Designing a minibinder against the lipoprotein Blc

The surface this binder covers is a stretch of beta strands and adjoining loops, where aromatic and aliphatic side chains lie among many arginines and lysines. It belongs to the outer membrane lipoprotein Blc from Chlorobiaceae. Every structure and binding effect described here is computed rather than measured.

The target sequence: MFRKLIRKYFHPTGPETVPEVDVMKYCGTWYEIASIPSKQQRGCASTKAEYTLDAAKGKVMVRNSCKRNGREKSIRATAVPVEGSGNAKLIVTFFRYIKADYWVIGLAEDYSWALVSNPSATRCWVLSRTPYMDDATYRQLLEQLRLKGINTDELVKTVQA

The starting binder, 92 residues long: DDEAIEQIAEVLNDPDGFDEYMEYLADVESKEQREELKKAFKELPKEKLSEEKKKILKKFLKSEKLIKAFALGAALAAWAYFGFDFYVDENN

Predicted structure:
């Protein structure tokens, strides 16, 4: 019997996640301030995510959107917290079969900003409740990311309209 | 699986996503099947996520293998804008 449930085999050096996330407080709108893009990633502006708790199904409904050439691009998913992670590690599922790991590696006490990465720390998102972030806060977050092992030279500011 | 098919239909309703998805299909499906799909979605209102589009996709996507291949193609087309680090969970 052959299985392909192999998740990059081991992530012993992945960034430490926050100890706990209150999922209800984490829901709502997050604007992308900056990200480390994939090699295949196309330019898009006004990138944001909307998270809605579906308590009946025990999962978070996800809708990401952005704009390119005057047109909205969007994708829907569901996210389920990993047991024992304090809700700081989530598995996001697209189209039933396609998954991504979502690790909250930084979170403001008032939930005004969040830092997210994949386990290997090759992808990163700087998120805010508003489409703007002041320079002092952003520079502080860059330093936090650098200390967590994120290659901050690869972060690209997102155009927010 | 109606949820996956519905999400695929949403990608196909996006004119930019449609072109990218059709480029992916060039490596996966026959030219005849791609032209049949293009014709069906060209003739339907672009603003309508219709049951007719879902019905066409269900007819076209009859096996779990084909549904997985199309789901991967649709995720890659949409992923081009959001940068998720995707993997496939083959655990049943």
């Amino acid at each position: 019997m052959f299985r392909k449930l192999i998740r990059k085999y081991f992530h012993p050096t992945g960034p430490e996640t926050v100890p706990e996330v209150d999922v209800m407080k984490y829901c709502g709108t997050w604007y992308e301030i900056a990200s480390i893009p994939s090699k295949q990633q196309r330019g898009c502006a006004s990138t944001k995510a909307e998270y809605t708790l579906d308590a009946a199904k025990g999962k978070v409904m996800v809708r990401n959107s952005c704009k390119r050439n005057g047109r909205e691009k969007s994708i829907r998913a569901t996210a389920v917290p990993v047991e024992g992670s304090g809700n700081a590690k989530l598995i996001v599922t697209f189209f039933r079969y396609i998954k991504a790991d979502y690790w909250v590696i930084g979170l403001a006490e008032d939930y005004s900003w969040a830092l997210v990465s994949n386990p290997s720390a090759t992808r990163c998102w700087v998120l805010s409740r508003t489409p703007y972030m002041d320079d002092a806060t952003y520079r502080q977050l860059l330093e936090q990311l650098r200390l967590k092992g994120i290659n901050t030279d690869e972060l690209v500011k997102t155009v927010q309209a | 699986d109606d949820e996956a098919i519905e999400q695929i239909a949403e990608v196909l309703n996006d004119p930019d996503g449609f072109d990218e998805y059709m480029e992916y299909l060039a490596d996966v499906e026959s030219k005849e099947q791609r032209e049949e799909l293009k014709k069906a979605f060209k003739e339907l209102p672009k603003e309508k996520l219709s049951e007719e589009k879902k019905k066409i996709l269900k007819k076209f996507l009859k096996s779990e293998k084909l549904i997985k291949a199309f789901a991967l193609g649709a995720a890659l087309a949409a992923w081009a804008y959001f940068g998720f680090d995707f993997y496939v969970d083959e655990n049943n």

Each mutant is made from the best design so far, called the incumbent, and every swap is in the binder.

The first mutant has proline in place of Tyr87, a loop residue that lies against target Arg7, Lys99, Ala100 and Asp101. It also hydrogen-bonds to that aspartate and pairs its backbone with the lysine's. The predicted consequence for complex formation is a loss. The mutant cannot be placed reliably on the target, probably because proline lacks the broad aromatic ring, and perhaps also because it has no backbone NH.

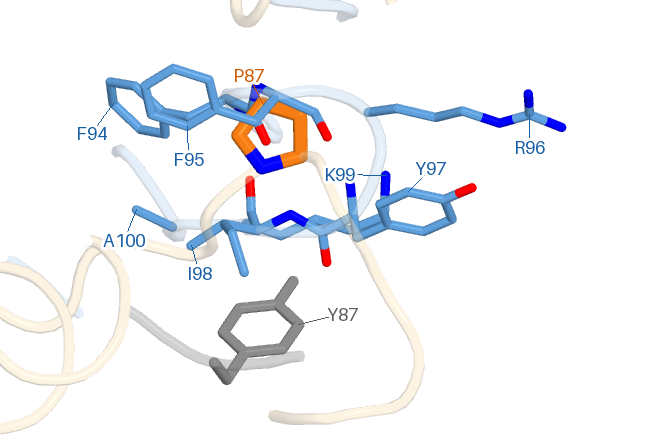
Proline (orange) in place of Tyr87 (gray), overlaid on the earlier pose, with target residues Phe94 to Ala100 in blue. Only one of the repeated predictions is pictured each time, with dashes for its possible hydrogen bonds; the text goes by what most predictions agree on, which may be fewer bonds.

The next mutant has glutamate in place of Gln7 and glutamine in place of each of Phe84, Asp85 and Tyr87. Gln7, in helix 1, touches target Phe95 and bonds to its backbone. In the loop that carries Tyr87, Phe84 meets target Asn64, Phe94 and Ala100, and Asp85 bonds to target Asn118. Together the swaps are predicted to destabilize the complex. No dependable pose emerges. Losing two aromatic rings is a plausible cause, though no swap is isolated.

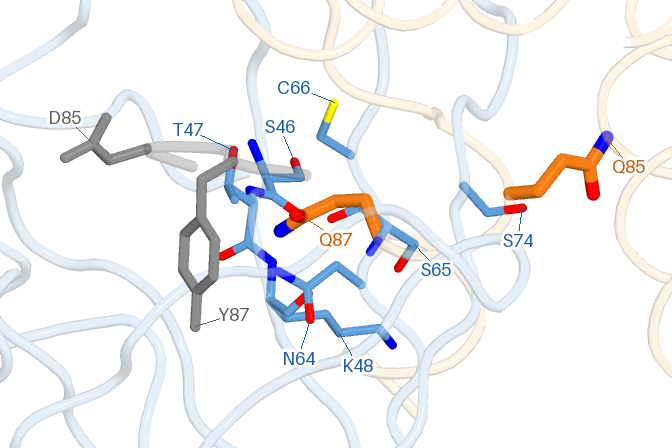
Glutamines in place of Tyr87 and Asp85, overlaid on the earlier pose, with target Thr47, Asn64 and Cys66.

Asparagine in place of Lys48 alters a loop residue with no lasting target contact. Predicted affinity is about level, so the starting design stays. The asparagine is equally uninvolved. Elsewhere Ala71 gains target Ile98 while contacts with target Arg7, Arg42 and Arg123 drop away, to little net effect.

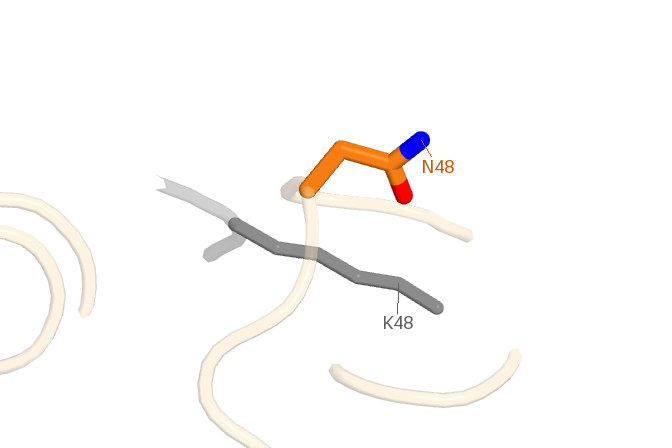
Asparagine in place of Lys48, with no target residue close enough to draw.

Serine in place of Tyr87 returns to the ring lying along target Lys99 to Asp101. The computed effect on complex formation is a loss, and the pose is uncertain. Serine keeps the backbone NH that proline lacks, so the two results together suggest that the tyrosine side chain itself matters.

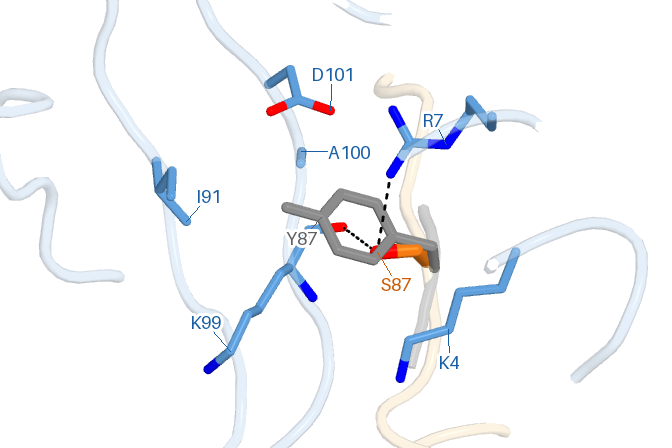
Serine in place of Tyr87, with target Arg7, Lys99, Ala100 and Asp101.

Tryptophan in place of Ile8 enlarges a helix 1 residue resting on target Phe95. The swap destabilizes the modelled complex. There is no trustworthy pose to inspect, but the indole may be too bulky for the space beside that phenylalanine.

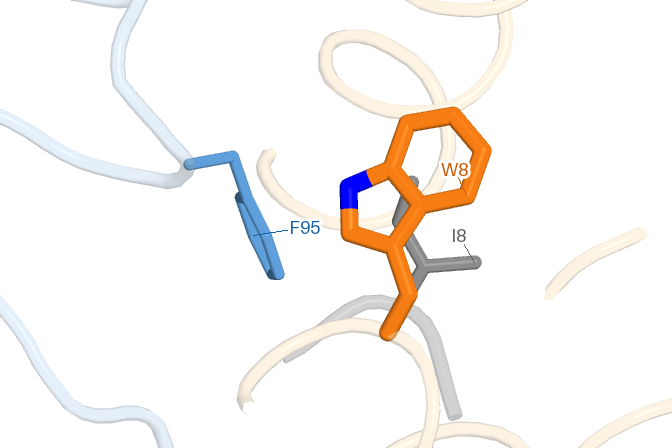
Tryptophan in place of Ile8, with target Phe95.

Next come aspartate in place of Tyr81, glutamine in place of Phe82 and tryptophan in place of Val88. Tyr81 ends helix 5 against target Arg42, Arg68 and Lys73. In the following loop, Phe82 covers target Thr47, Asn64 to Cys66, Ser74 and Ile75, while Val88 grazes target Tyr97 and Ile98. Predicted affinity falls, and the binder finds no convincing position. Stripping two rings from the interface could explain this, although the new tryptophan may contribute.

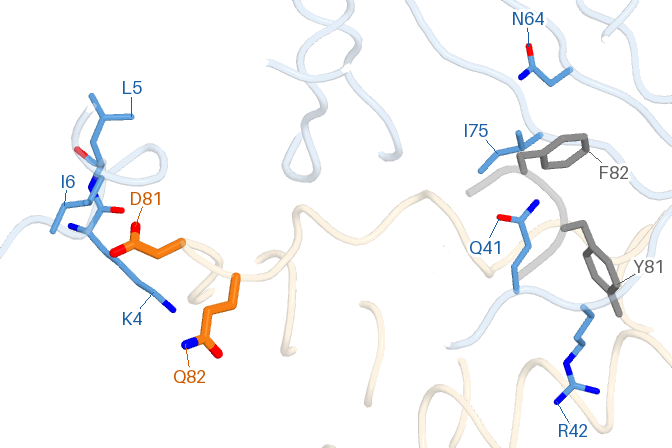
Glutamine in place of Phe82 and aspartate in place of Tyr81, overlaid on the earlier pose, with target Arg42, Asn64 and Ile75.

Another mutant has valine in place of Ala4, methionine in place of Lys54 and proline in place of Ala80. The first two positions, in helices 1 and 4, make no regular target contact, while Ala80 in helix 5 touches target Arg42 and shares a backbone hydrogen bond with it. The predicted consequence for complex formation is a gain, and this becomes the incumbent. Val4 now reaches target Phe95 and Arg96, Met54 stays clear, and Pro80 keeps the alanine's interactions. Some packing by binder Glu20, Ala78 and Trp79 is lost. Valine's added nonpolar surface or proline's rigidity may help, but their shares cannot be separated.

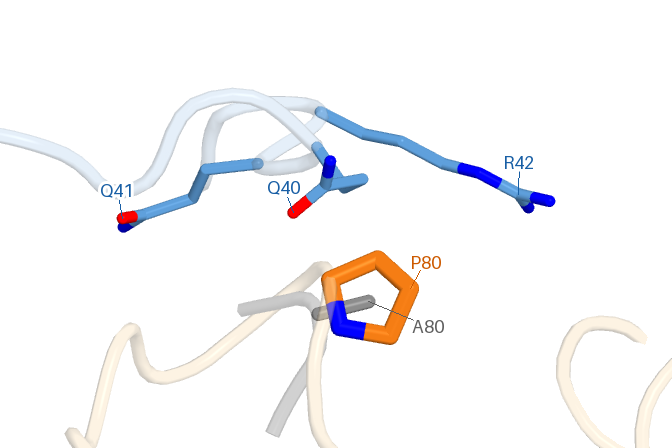
Proline in place of Ala80, with target Gln40, Gln41 and Arg42.

Valine in place of Ala71 changes a helix 5 residue that sits against target Phe95. It is predicted to destabilize the complex severely. No reliable pose remains. A methyl group may be all that fits here, and a beta-branched side chain is also less comfortable in a helix.

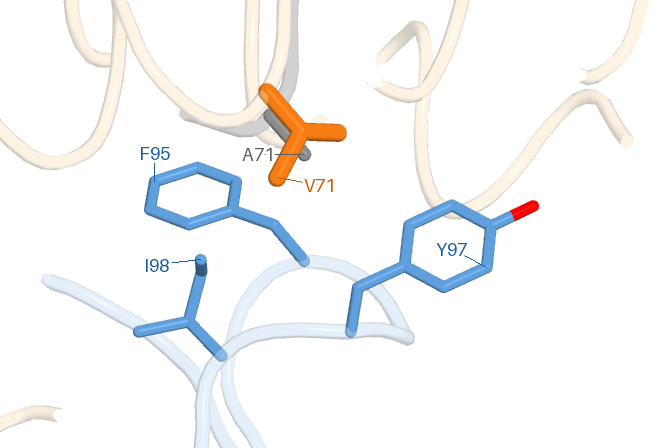
Valine in place of Ala71, with target Phe95, Tyr97 and Ile98.

The following mutant has isoleucine in place of both Ser50 and Leu72, alanine in place of Gly73 and serine in place of Trp79. In helix 5, Leu72 touches target Ile98 and Trp79 touches target Gln40. Neither Gly73 nor Ser50, in helix 4, holds a target contact. Predicted affinity rises, and all four swaps pass into the incumbent. Ile72 meets target Leu5 as well as Ile98, Ser79 only brushes target Ser38, and the other two remain outside the interface. Tyr81 gains target Cys44, while Asp16 loses its packing against target Lys73. A better nonpolar fit or a steadier helix might be responsible, but the credit belongs to the set.

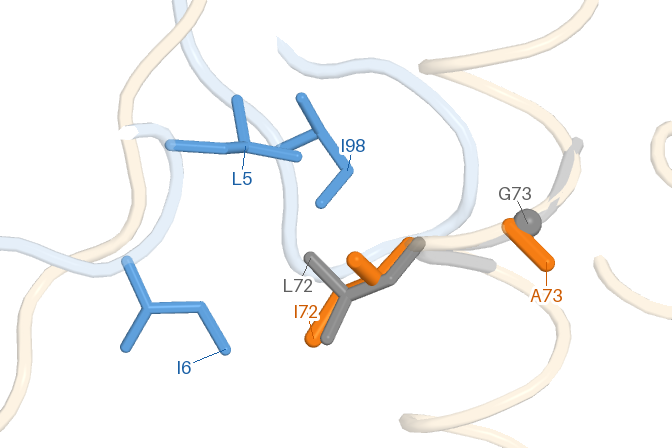
Isoleucine in place of Leu72 and alanine in place of Gly73, with target Leu5, Ile6 and Ile98.

Leucine in place of Glu29 removes a charge from a loop position with no consistent target contact. The computed result for complex formation is a gain, making this the incumbent. Leu29 does not engage the target either. Asp16 acquires a salt bridge to target Arg71 and Leu76 leaves target Leu5, but these indirect changes do not clearly explain the improvement.

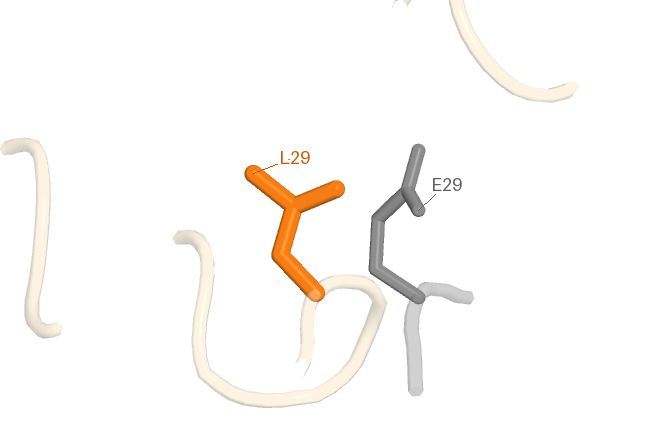
Leucine in place of Glu29, with no target residue close enough to draw.

Glycine in place of Glu23 removes a helix 2 side chain that has no persistent partner on the target. The modelled complex is about as stable as before, and the swap is not kept. The glycine has no partner either, which probably explains the tolerance, although Asp16 now also rests against target Arg71.

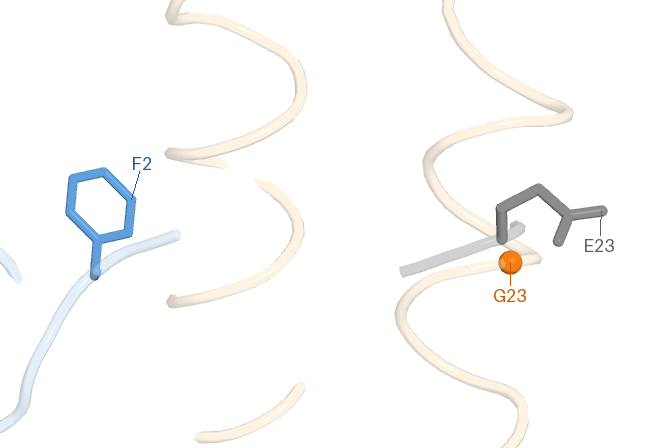
Glycine in place of Glu23, with target Phe2.

Alanine in place of Asp27 trims another loop residue outside the regular interface. Predicted affinity is near parity, so the incumbent stands. Ala27 forms no lasting contact. Leu76 and Tyr87 pick up target Leu5 and Tyr9 respectively, perhaps offsetting the lost salt bridge from Glu20 to target Arg42.

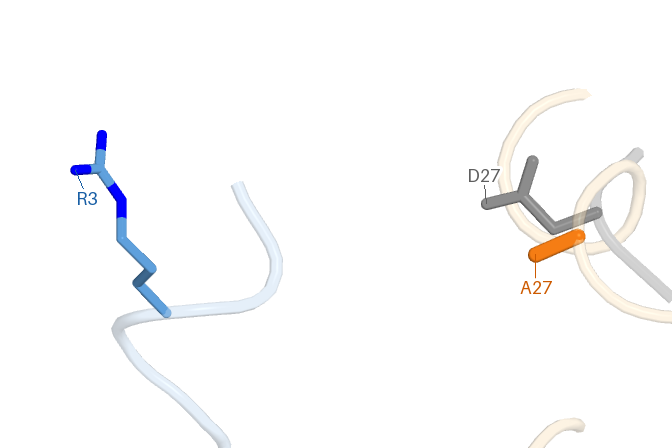
Alanine in place of Asp27, with target Arg3.

Aspartate in place of Glu90 shortens a residue in the binder's tail with no firm hold on the target. It makes essentially no predicted difference to complex formation and is left behind. Asp90 skims target Ile6, Arg7 and Lys8, presumably too lightly to matter, and Tyr81 loses target Cys44.

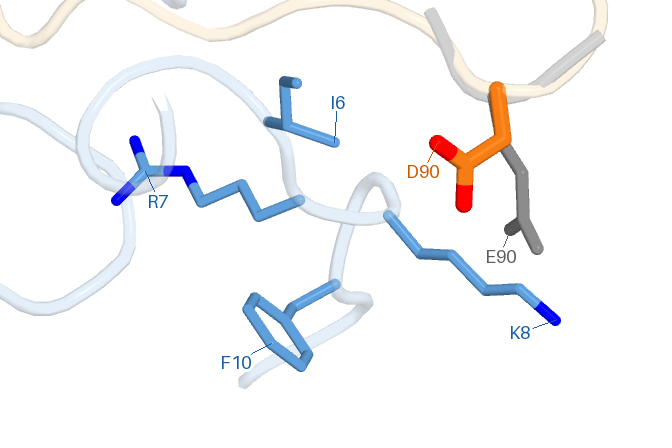
Aspartate in place of Glu90, with target Ile6, Arg7, Lys8 and Phe10.

Valine in place of Lys68 alters a helix 5 residue leaning on target Tyr97. Computed stability of the complex is roughly unchanged, and the incumbent remains. Valine touches the same ring, suggesting that this contact needs hydrocarbon more than charge. Nearby packing rearranges, and salt bridges to target Arg42 and Arg96 lapse.

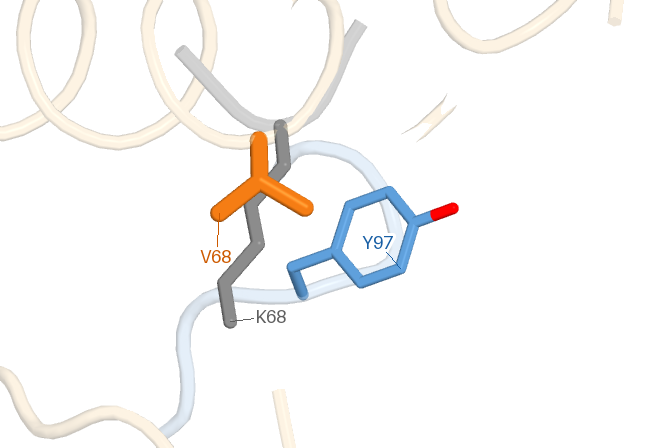
Valine in place of Lys68, with target Tyr97.

A further mutant has glycine in place of both Ser79 and Tyr87, and phenylalanine in place of both Tyr81 and Glu90. Ser79 lightly touches the target loop around Gln40, and Glu90 has no fixed partner. Tyr81 lies against target Cys44, Arg68 and Lys73, and Tyr87 packs and hydrogen-bonds along target Lys99 to Asp101. Predicted affinity drops sharply. The binder shifts, with Phe81 on target Ile75, Phe90 on target Ile98, and the glycines scarcely in contact. Backbone hydrogen bonds from Pro80 to target Arg42 and from Gly83 to target Arg123 disappear, as does the Glu20 salt bridge. Given the earlier single swaps, removing Tyr87 probably contributes, and two new glycines may loosen the segment.

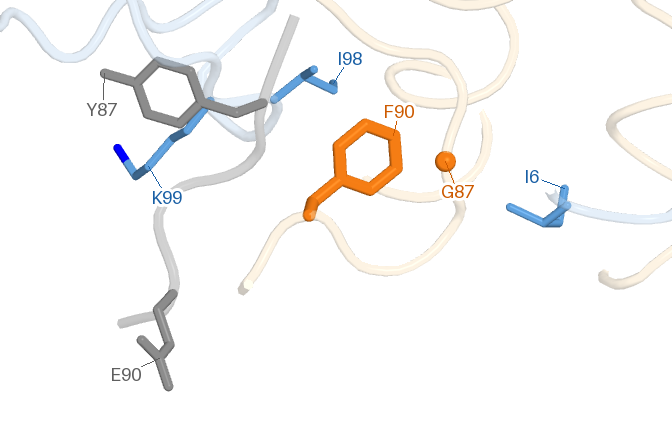
Glycine in place of Tyr87 and phenylalanine in place of Glu90, with the old binder overlaid on the new pose beside target Ile6, Ile98 and Lys99.

Glutamine in place of Asp85, this time alone, neutralizes a loop residue that forms a salt bridge with target Arg7, bonds to target Asn118 and touches target Arg123. The predicted consequence for complex formation is no real difference, and the swap is not adopted. Gln85 keeps only the hydrogen bond, and Tyr81 loses target Cys44. The charge seems dispensable, so this swap was probably not the main fault in the earlier mutant that contained it.

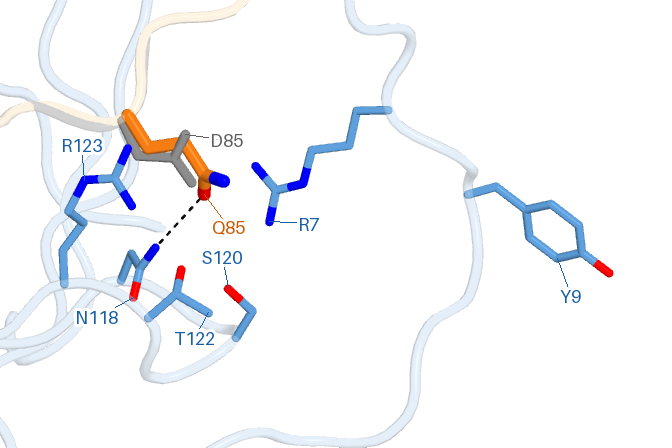
Glutamine in place of Asp85, with target Arg7, Asn118 and Arg123.

The best design overall is the incumbent that acquired Leu29, which also carries Val4, Ile50, Met54, Ile72, Ala73, Ser79 and Pro80. It is predicted to bind far better than the start, and its interface is modelled with confidence.

Its sequence: DDEVIEQIAEVLNDPDGFDEYMEYLADVLSKEQREELKKAFKELPKEKLIEEKMKILKKFLKSEKLIKAFAIAAALAASPYFGFDFYVDENN

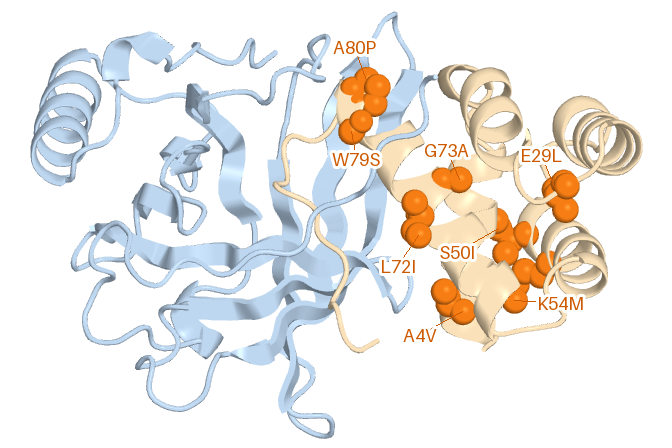
The whole final complex, with the target pale blue, the binder pale orange and side chains that differ from the start as orange spheres.

On this target, the predictions favor a run of aromatic binder residues spread over the strands. The evidence is clearest for Tyr87, with its ring and hydrogen bonds along target Lys99 to Asp101. Tyr81, Phe82 and Phe84 also look worth keeping, though they were changed only in groups. Around target Phe95, Tyr97 and Ile98, the models prefer closely fitted nonpolar side chains: Ile8 and the small Ala71, plus Val4 and Ile72, which arrived with other swaps. The best design also keeps backbone hydrogen bonds to target Arg42 and Arg123.

Acidic binder residues complement target Arg71, Lys73, Arg76 and Arg96, although several salt bridges come and go at little predicted cost, and binder positions 68 and 85 accept valine and glutamine respectively. The predictions argue against adding bulk at binder positions 8 and 71, and against trading the interface rings, above all Tyr87, for small or polar side chains.